Researcher: Our target is an archaeal multi-ubiquitin domain-containing protein, possibly just one domain of it. The site spans strands and neighbouring loops.

The target sequence is: MQIENEQCTRHFNIFVNARRHSWEDKTINYSQVVDLAFPPPHGPNEVFTVQYSRGPKENREGTLVEGQEVEIKSGMVFDVTRTDKS

The starting minibinder, of 93 residues, is: PSLEERFAREFERLYREGKAAGMPEEYVPLLDAYMPGIETMNDLEDFVEKTEDAAELIAELVAKHPEFRRLLRRFKALLRRAKRALRRRKRAQ

In silico complex, binder last:
Amino acid sequence: MQIENEQCTRHFNIFVNARRHSWEDKTINYSQVVDLAFPPPHGPNEVFTVQYSRGPKENREGTLVEGQEVEIKSGMVFDVTRTDKS
Amino acid sequence: PSLEERFAREFERLYREGKAAGMPEEYVPLLDAYMPGIETMNDLEDFVEKTEDAAELIAELVAKHPEFRRLLRRFKALLRRAKRALRRRKRAQ
Repeated sequence: MQIENEQCTRHFNIFVNARRHSWEDKTINYSQVVDLAFPPPHGPNEVFTVQYSRGPKENREGTLVEGQEVEIKSGMVFDVTRTDKS
Repeated sequence: PSLEERFAREFERLYREGKAAGMPEEYVPLLDAYMPGIETMNDLEDFVEKTEDAAELIAELVAKHPEFRRLLRRFKALLRRAKRALRRRKRAQ
């Protein structure tokens, strides 16, 4: 009997503000990265800038903006900067 | 041990050798992030991808620290063997 390995999901090791996170999806969106960097709740005047590097070959580095998502790979680095509009 | 297990053990050996040789701190966590896990035992494509990433990282290291050139050659050799194995598996399917 061949056991189909549905329990062995691929996971990725990414870094957010120098902290390692295990992620079990091929993509991550802006809100998810922000929450990893700065756990909610967030203030209404807080603005977050998300930059990444060491991404997949077709998208090695860039800025991730609200409403966007990117494909990831292990070793991908996210840097999140928090600012206050007020 | 399975082919995947033998590949994973070799990757881990190279990782440990790099650390023992004094790999700079900024490279260690990144190379560790490519370390084969449980998924590698059942996913040769994942292993090839992670080994490609490791070779690329070590190439960056060699550009600044040439003493790691042998490590790069060994990661590249492992990558070639894994790619060959993957091609053979695809032909058999």

How do they meet?

Modeller: All structures and binding changes here are computed predictions, not measurements. The binder's second helix lies against target Asn13 and Phe15, while acidic residues on its third face target Arg10, Arg54, Arg60 and Lys73.

Researcher: Each mutant alters the working design, our best binder so far. In E49K/E56A, the original glutamates form salt bridges with target Arg10 and Arg60, respectively. Would it improve predicted binding?

Modeller: No, a large setback, with no reliable placement on the target. Lysine probably repels Arg10, and alanine cannot form a salt bridge.

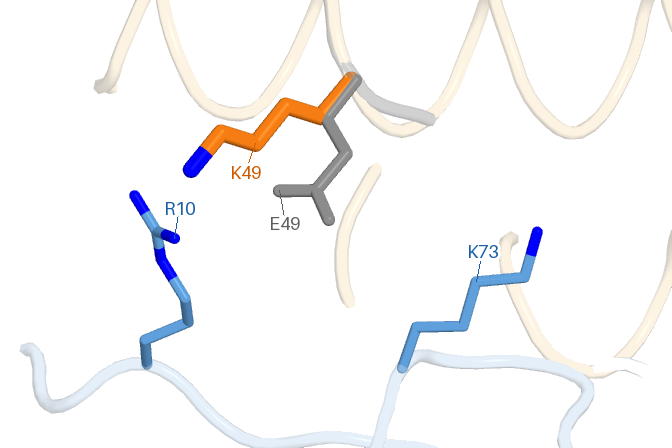
E49K overlaid on the earlier pose near target Arg10 and Lys73, with the old side chain gray, the new orange and target residues blue. Each close-up shows one of several predicted models, with close polar atoms joined by dashes; some don't hold up in repeat predictions, and the text doesn't count them.

Researcher: P29Y/E39W replaces a proline resting on target Phe15 and a loop glutamate grazing target Cys8 and His11. Does it tend to improve or spoil binding?

Modeller: It is predicted to spoil it, leaving the pose uncertain. The bulky rings may not fit.

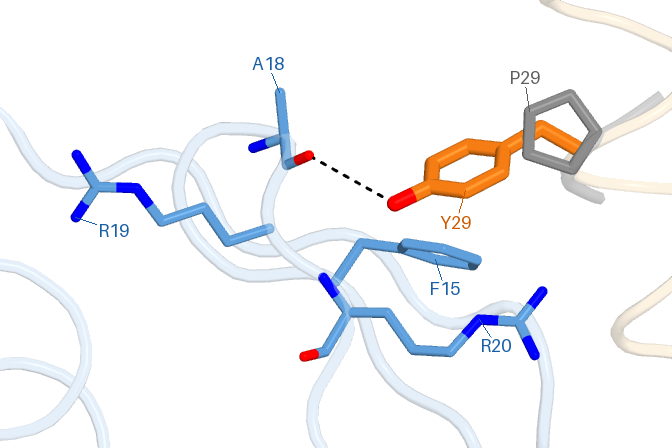
P29Y near target Phe15, Ala18, Arg19 and Arg20.

Researcher: In A33N/E39D/D43N, that glutamate changes along with Ala33, which touches target Phe15 and hydrogen-bonds through its backbone to target Asn13, and Asp43, which pairs with target Arg10. What is the expected affinity change?

Modeller: A large decrease, without a dependable pose. Asparagine may crowd position 33, while position 43 loses its charge.

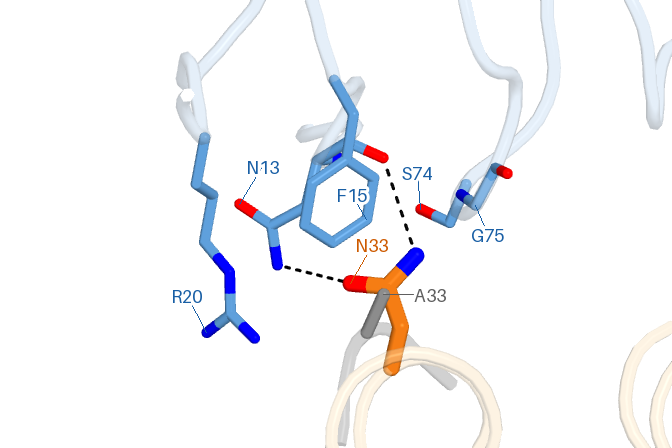
A33N near target Asn13, Phe15 and Arg20.

Researcher: N42T/D53V alters Asn42, which brushes target Cys8, and Asp53, salt-bridged to target Lys73. Would it improve on the working design?

Modeller: No, a large predicted setback, and the placement is unclear. Valine may leave that lysine without a polar partner.

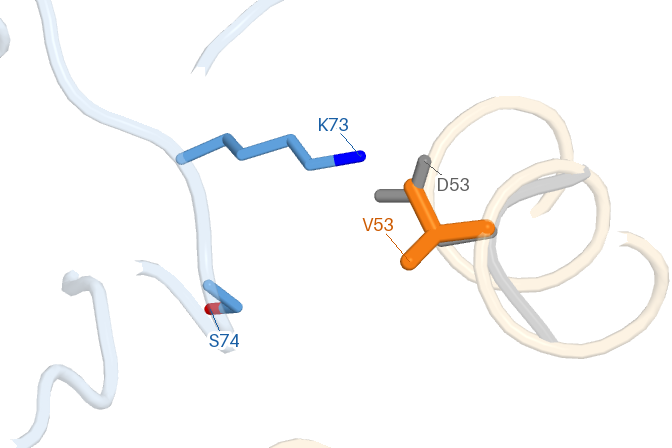
D53V overlaid on the earlier pose beside target Lys73 and Ser74.

Researcher: L30A/A33G/L57R changes Leu30, lying against target Phe15 and Arg54, Ala33 on the same ring, and Leu57, skimming that arginine. Does it help or hurt?

Modeller: It is predicted to hurt badly, with no convincing complex. Trimming the second helix probably strips nonpolar cover from target Phe15.

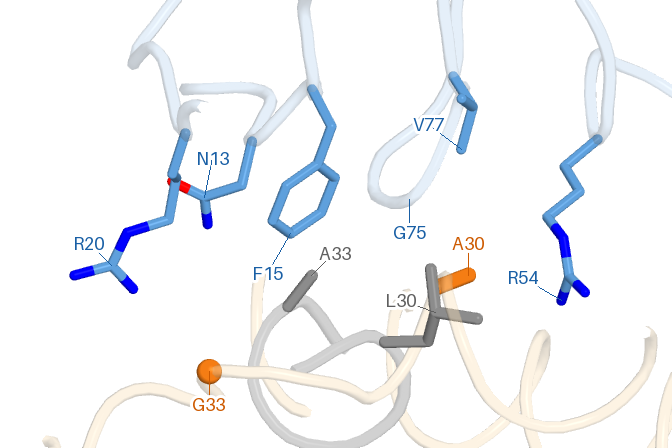
L30A/A33G near target Asn13, Phe15 and Arg54.

Researcher: L30S/I38M changes Leu30 again, plus loop residue Ile38, lightly touching target Cys8. What affinity change is expected?

Modeller: A large decrease, with the pose unresolved. Serine seems too small and polar to replace leucine against target Phe15.

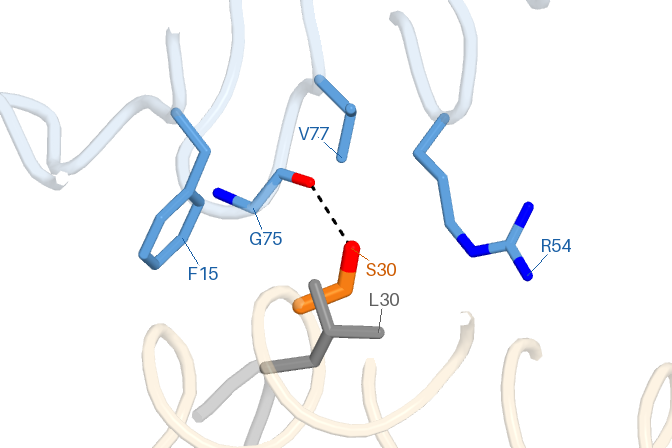
L30S near target Phe15, Arg54, Gly75 and Val77.

Researcher: Y34F/E56Q alters Tyr34, resting on target Ser74 and Gly75, and Glu56, the partner of target Arg60. Would this mutant serve us better?

Modeller: No, a large predicted setback, with no trustworthy pose. The missing hydroxyl, the missing charge or both could matter.

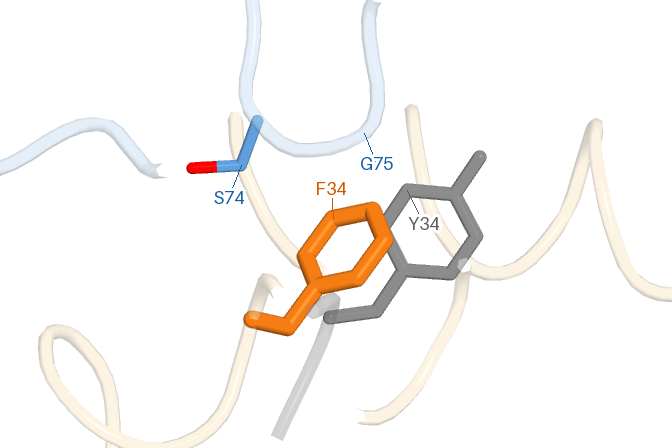
Y34F beside target Ser74 and Gly75.

Researcher: Y34H/E39D changes the same tyrosine and shortens the glutamate grazing target Cys8 and His11. Does it improve or spoil binding?

Modeller: It is predicted to improve it and becomes the working design. His34 sits against target Ser74 and hydrogen-bonds to its backbone. Asp39 makes no lasting contact, while binder Lys50 gains a hydrogen bond to the backbone of target His11. Histidine's compact polar ring may suit exposed loop backbone, though neither swap is isolated.

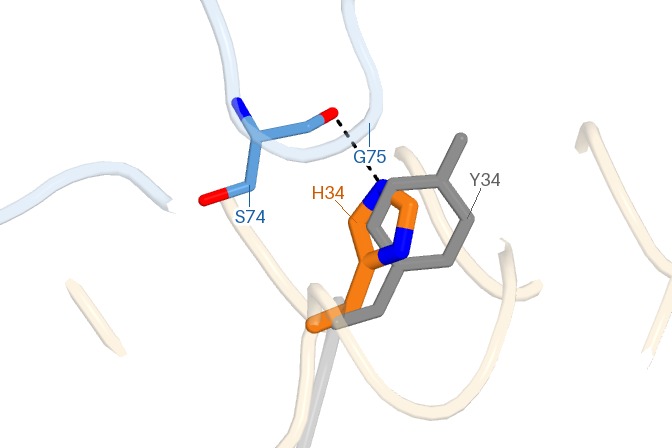
Y34H beside target Ser74 and Gly75.

Researcher: L30Y/E45P replaces the leucine on target Phe15 and Arg54, plus Glu45, now paired with target Arg10. What is the expected affinity change?

Modeller: A large decrease, with no credible placement. Tyrosine may be too bulky, and proline removes a charge and could distort the third helix.

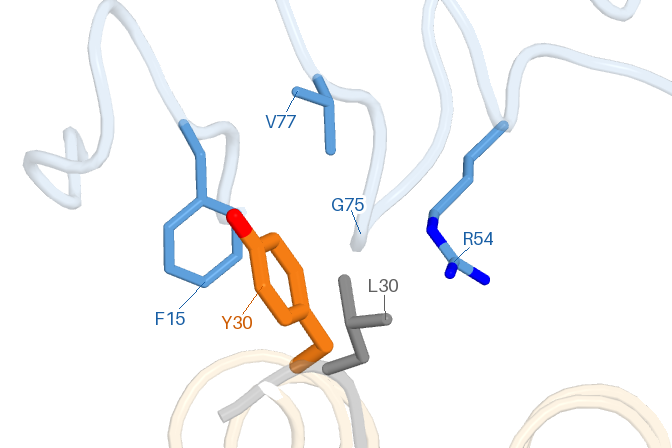
L30Y near target Phe15, Arg54, Gly75 and Val77.

Researcher: D53Y/E60Q replaces the acids paired with target Lys73 and Arg54. Would that be an improvement?

Modeller: No, a large predicted setback, and the pose is doubtful. Neutralizing both probably weakens attraction to this basic patch.

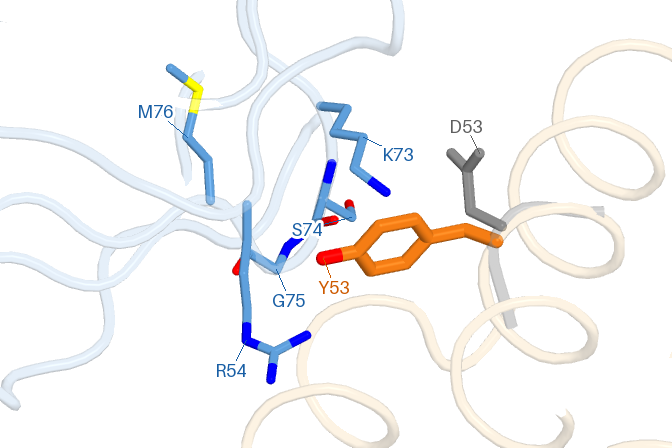
D53Y overlaid on the earlier pose near target Arg54, Lys73 and Ser74.

Researcher: D32N/D53S changes the aspartates salt-bridged to target Arg20 and Lys73. Does it help or hurt?

Modeller: It hurts predicted binding greatly. Asn32 hydrogen-bonds to Arg20, but Ser53 hardly reaches Lys73. Binder Lys50 settles against target Ser74, and binder Asp43 loses its bridge to target Arg10. Neutral contacts apparently fail to replace the charged ones here.

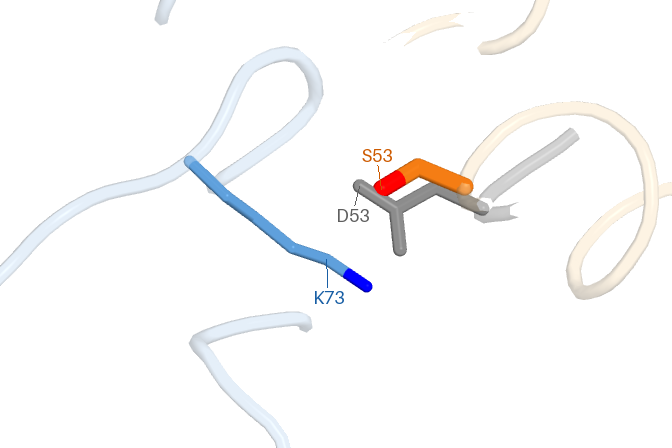
D53S beside target Lys73.

Researcher: T40V/E49F/E60R alters Thr40, brushing target Cys8, and the glutamates paired with target Arg10 and Arg54. How is affinity expected to move?

Modeller: Sharply down, with no reliable complex. Phenylalanine cannot keep a salt bridge, and the new arginine probably repels target Arg54.

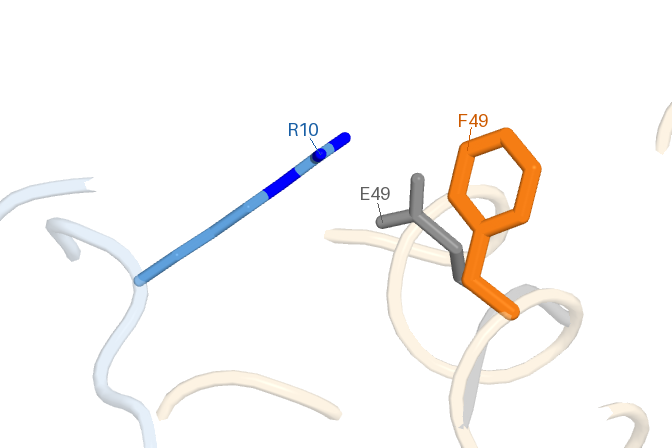
E49F overlaid on the earlier pose beside target Arg10.

Researcher: E45Q/D53T replaces acids bridging to target Arg10 and Lys73. Would it beat the working design?

Modeller: No, a large predicted setback, with an uncertain pose. Lost charge may contribute, as may threonine's branched side chain, which suits helices poorly.

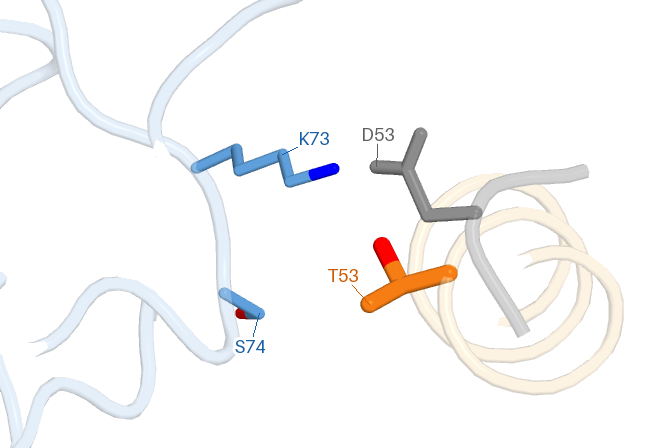
D53T beside target Lys73 and Ser74.

Researcher: In E45D/D46Y, the old Glu45 pairs with target Arg10 and Asp46 leans on it. Does this improve or spoil binding?

Modeller: It improves predicted binding, and both swaps carry forward. Asp45 only skims Arg10, but Tyr46 lies against target Arg10 and Phe12 and hydrogen-bonds to the backbone of target His11. In the binder's loop, Ile38 now rests on target Cys8, while Asp39 meets Arg10 and bonds to the His11 backbone. Binder His34 and Lys50 lose their hydrogen bonds to the target. Broader packing plausibly outweighs those losses.

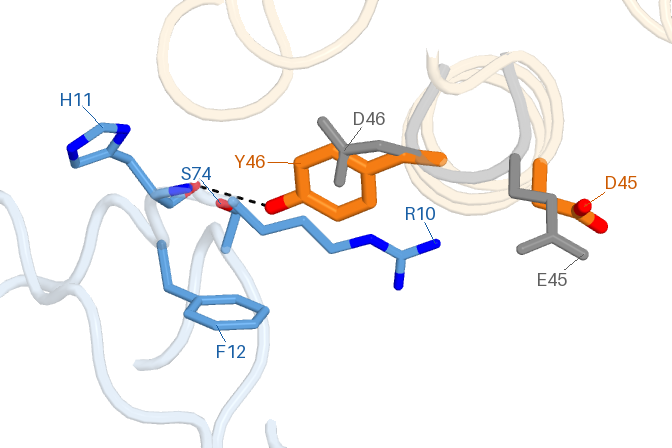
E45D/D46Y near target Arg10, His11 and Phe12.

Researcher: On this new background, D32N/D53S again replaces the partners of target Arg20 and Lys73. What is the expected affinity change?

Modeller: A large decrease. Asn32 again hydrogen-bonds to Arg20, and Ser53 scarcely meets Lys73. A new salt bridge from binder Glu52 to target Lys57 apparently cannot compensate.

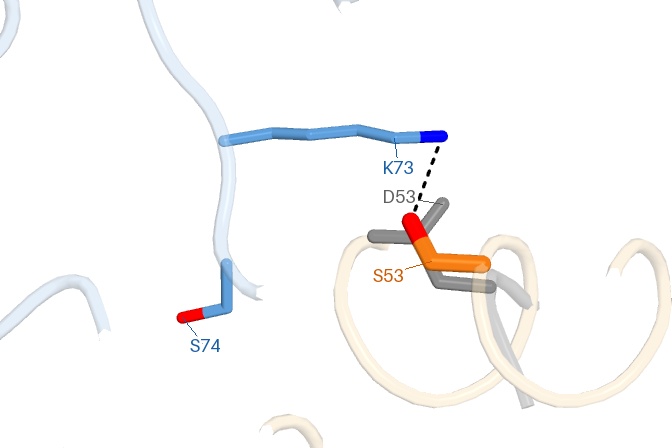
D53S beside target Lys73 and Ser74.

Researcher: L30M/H34M replaces side chains resting on target Arg54 and Ser74, respectively. Would it do better?

Modeller: No, a predicted setback. Met30 keeps the Arg54 contact, but Met34 only grazes Ser74. A flexible chain may fit that loop less well than a ring.

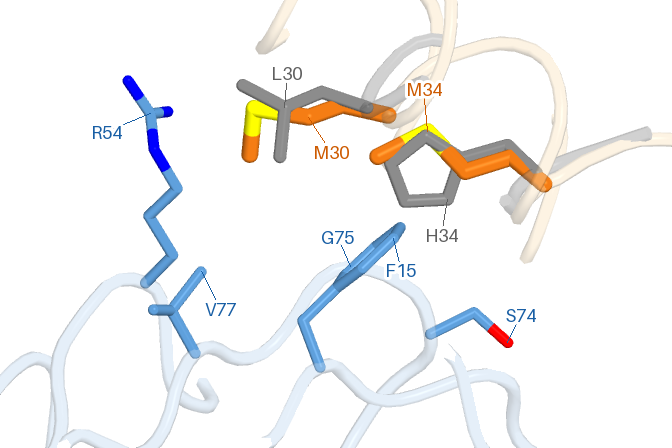
L30M/H34M near target Phe15, Arg54 and Ser74.

Researcher: A33N/D39E changes the alanine at target Asn13 and Phe15, and the aspartate at target Arg10 and His11. Does it help or hurt?

Modeller: It is predicted to hurt badly, leaving no clear pose. Both mutants containing A33N fare poorly, suggesting tight space there, though neither isolates it.

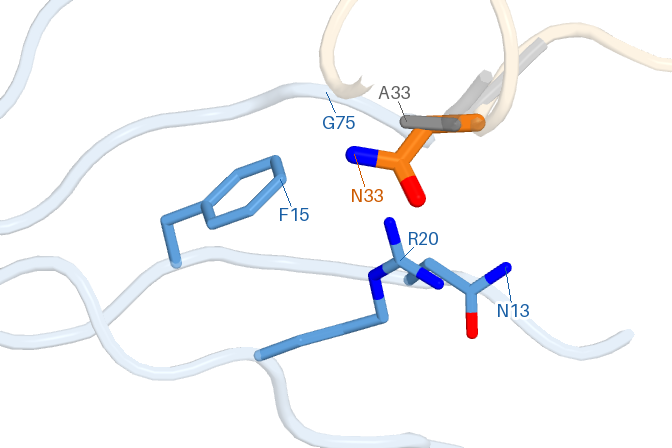
A33N near target Asn13, Phe15 and Arg20.

Researcher: Y46F/K50L/D53S alters the tyrosine on target Arg10, His11 and Phe12, a lysine brushing target His11, Asn13 and Ser74, and the aspartate paired with target Lys73. What affinity change is expected?

Modeller: An increase, so this becomes the working design. Phe46 keeps the Arg10 and Phe12 packing without the His11 hydrogen bond, Leu50 just grazes Ser74, and Ser53 hydrogen-bonds to Lys73. Binder His34 regains its bond to the Ser74 backbone. The ring at 46 seems to matter more than its hydroxyl. The D32N/D53S losses may therefore reflect D32N, or serine may need these new neighbours; the contacts don't settle which.

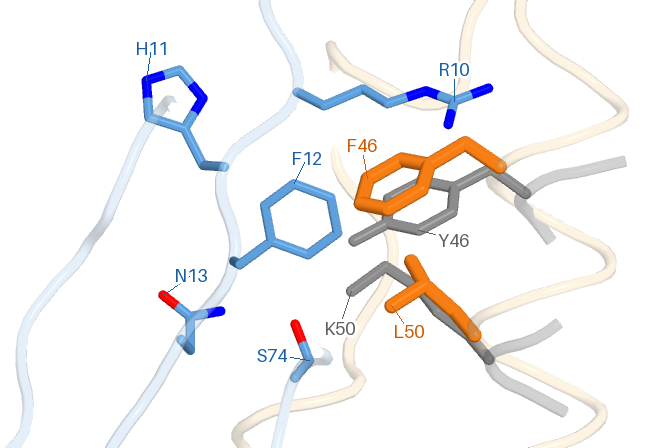
Y46F/K50L near target Arg10, His11, Phe12 and Ser74.

Researcher: Which design is best overall?

Modeller: That one, carrying Y34H/D46F/E39D/E45D/K50L/D53S relative to the start. Its predicted binding is far better than the original's, with a confidently modelled interface.

Its sequence is: PSLEERFAREFERLYREGKAAGMPEEYVPLLDAHMPGIDTMNDLDFFVELTESAAELIAELVAKHPEFRRLLRRFKALLRRAKRALRRRKRAQ

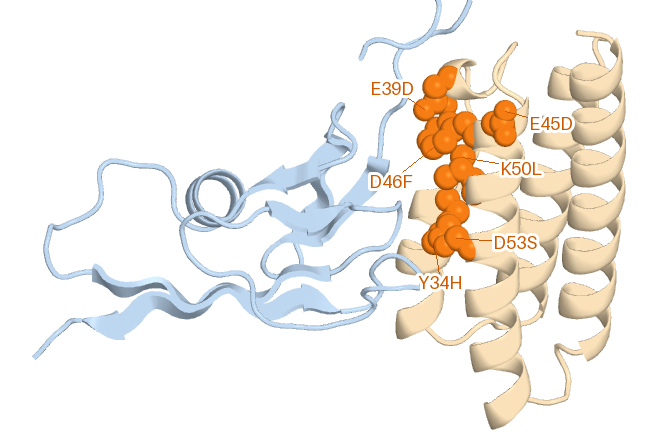
The final complex, with the target pale blue, the binder pale orange and side chains differing from the start as orange spheres.

Researcher: What does this target want from a binder?

Modeller: Swaps always come in groups here, so individual preferences are inferences. On the binder's second helix, the predictions favor nonpolar Pro29, Leu30 and small Ala33 over target Phe15, with a polar ring, His34, at target Ser74. In the following loop, they favor Ile38 against target Cys8 and Asp39 at the backbone of target His11. On the third helix, they favor an aromatic residue at 46 against target Arg10 and Phe12.

Around that packing, they favor binder acids facing the target's bases: Asp32 for Arg20, Asp43 and Glu49 for Arg10, Glu56 for Arg60 and Lys73, and Glu60 for Arg54. Position 53 suits a short polar partner for Lys73, either aspartate or, alongside Phe46 and Leu50, serine. The predictions argue against neutralizing or reversing those other acids, shrinking or enlarging Leu30 and Ala33, or putting valine, threonine or tyrosine at 53.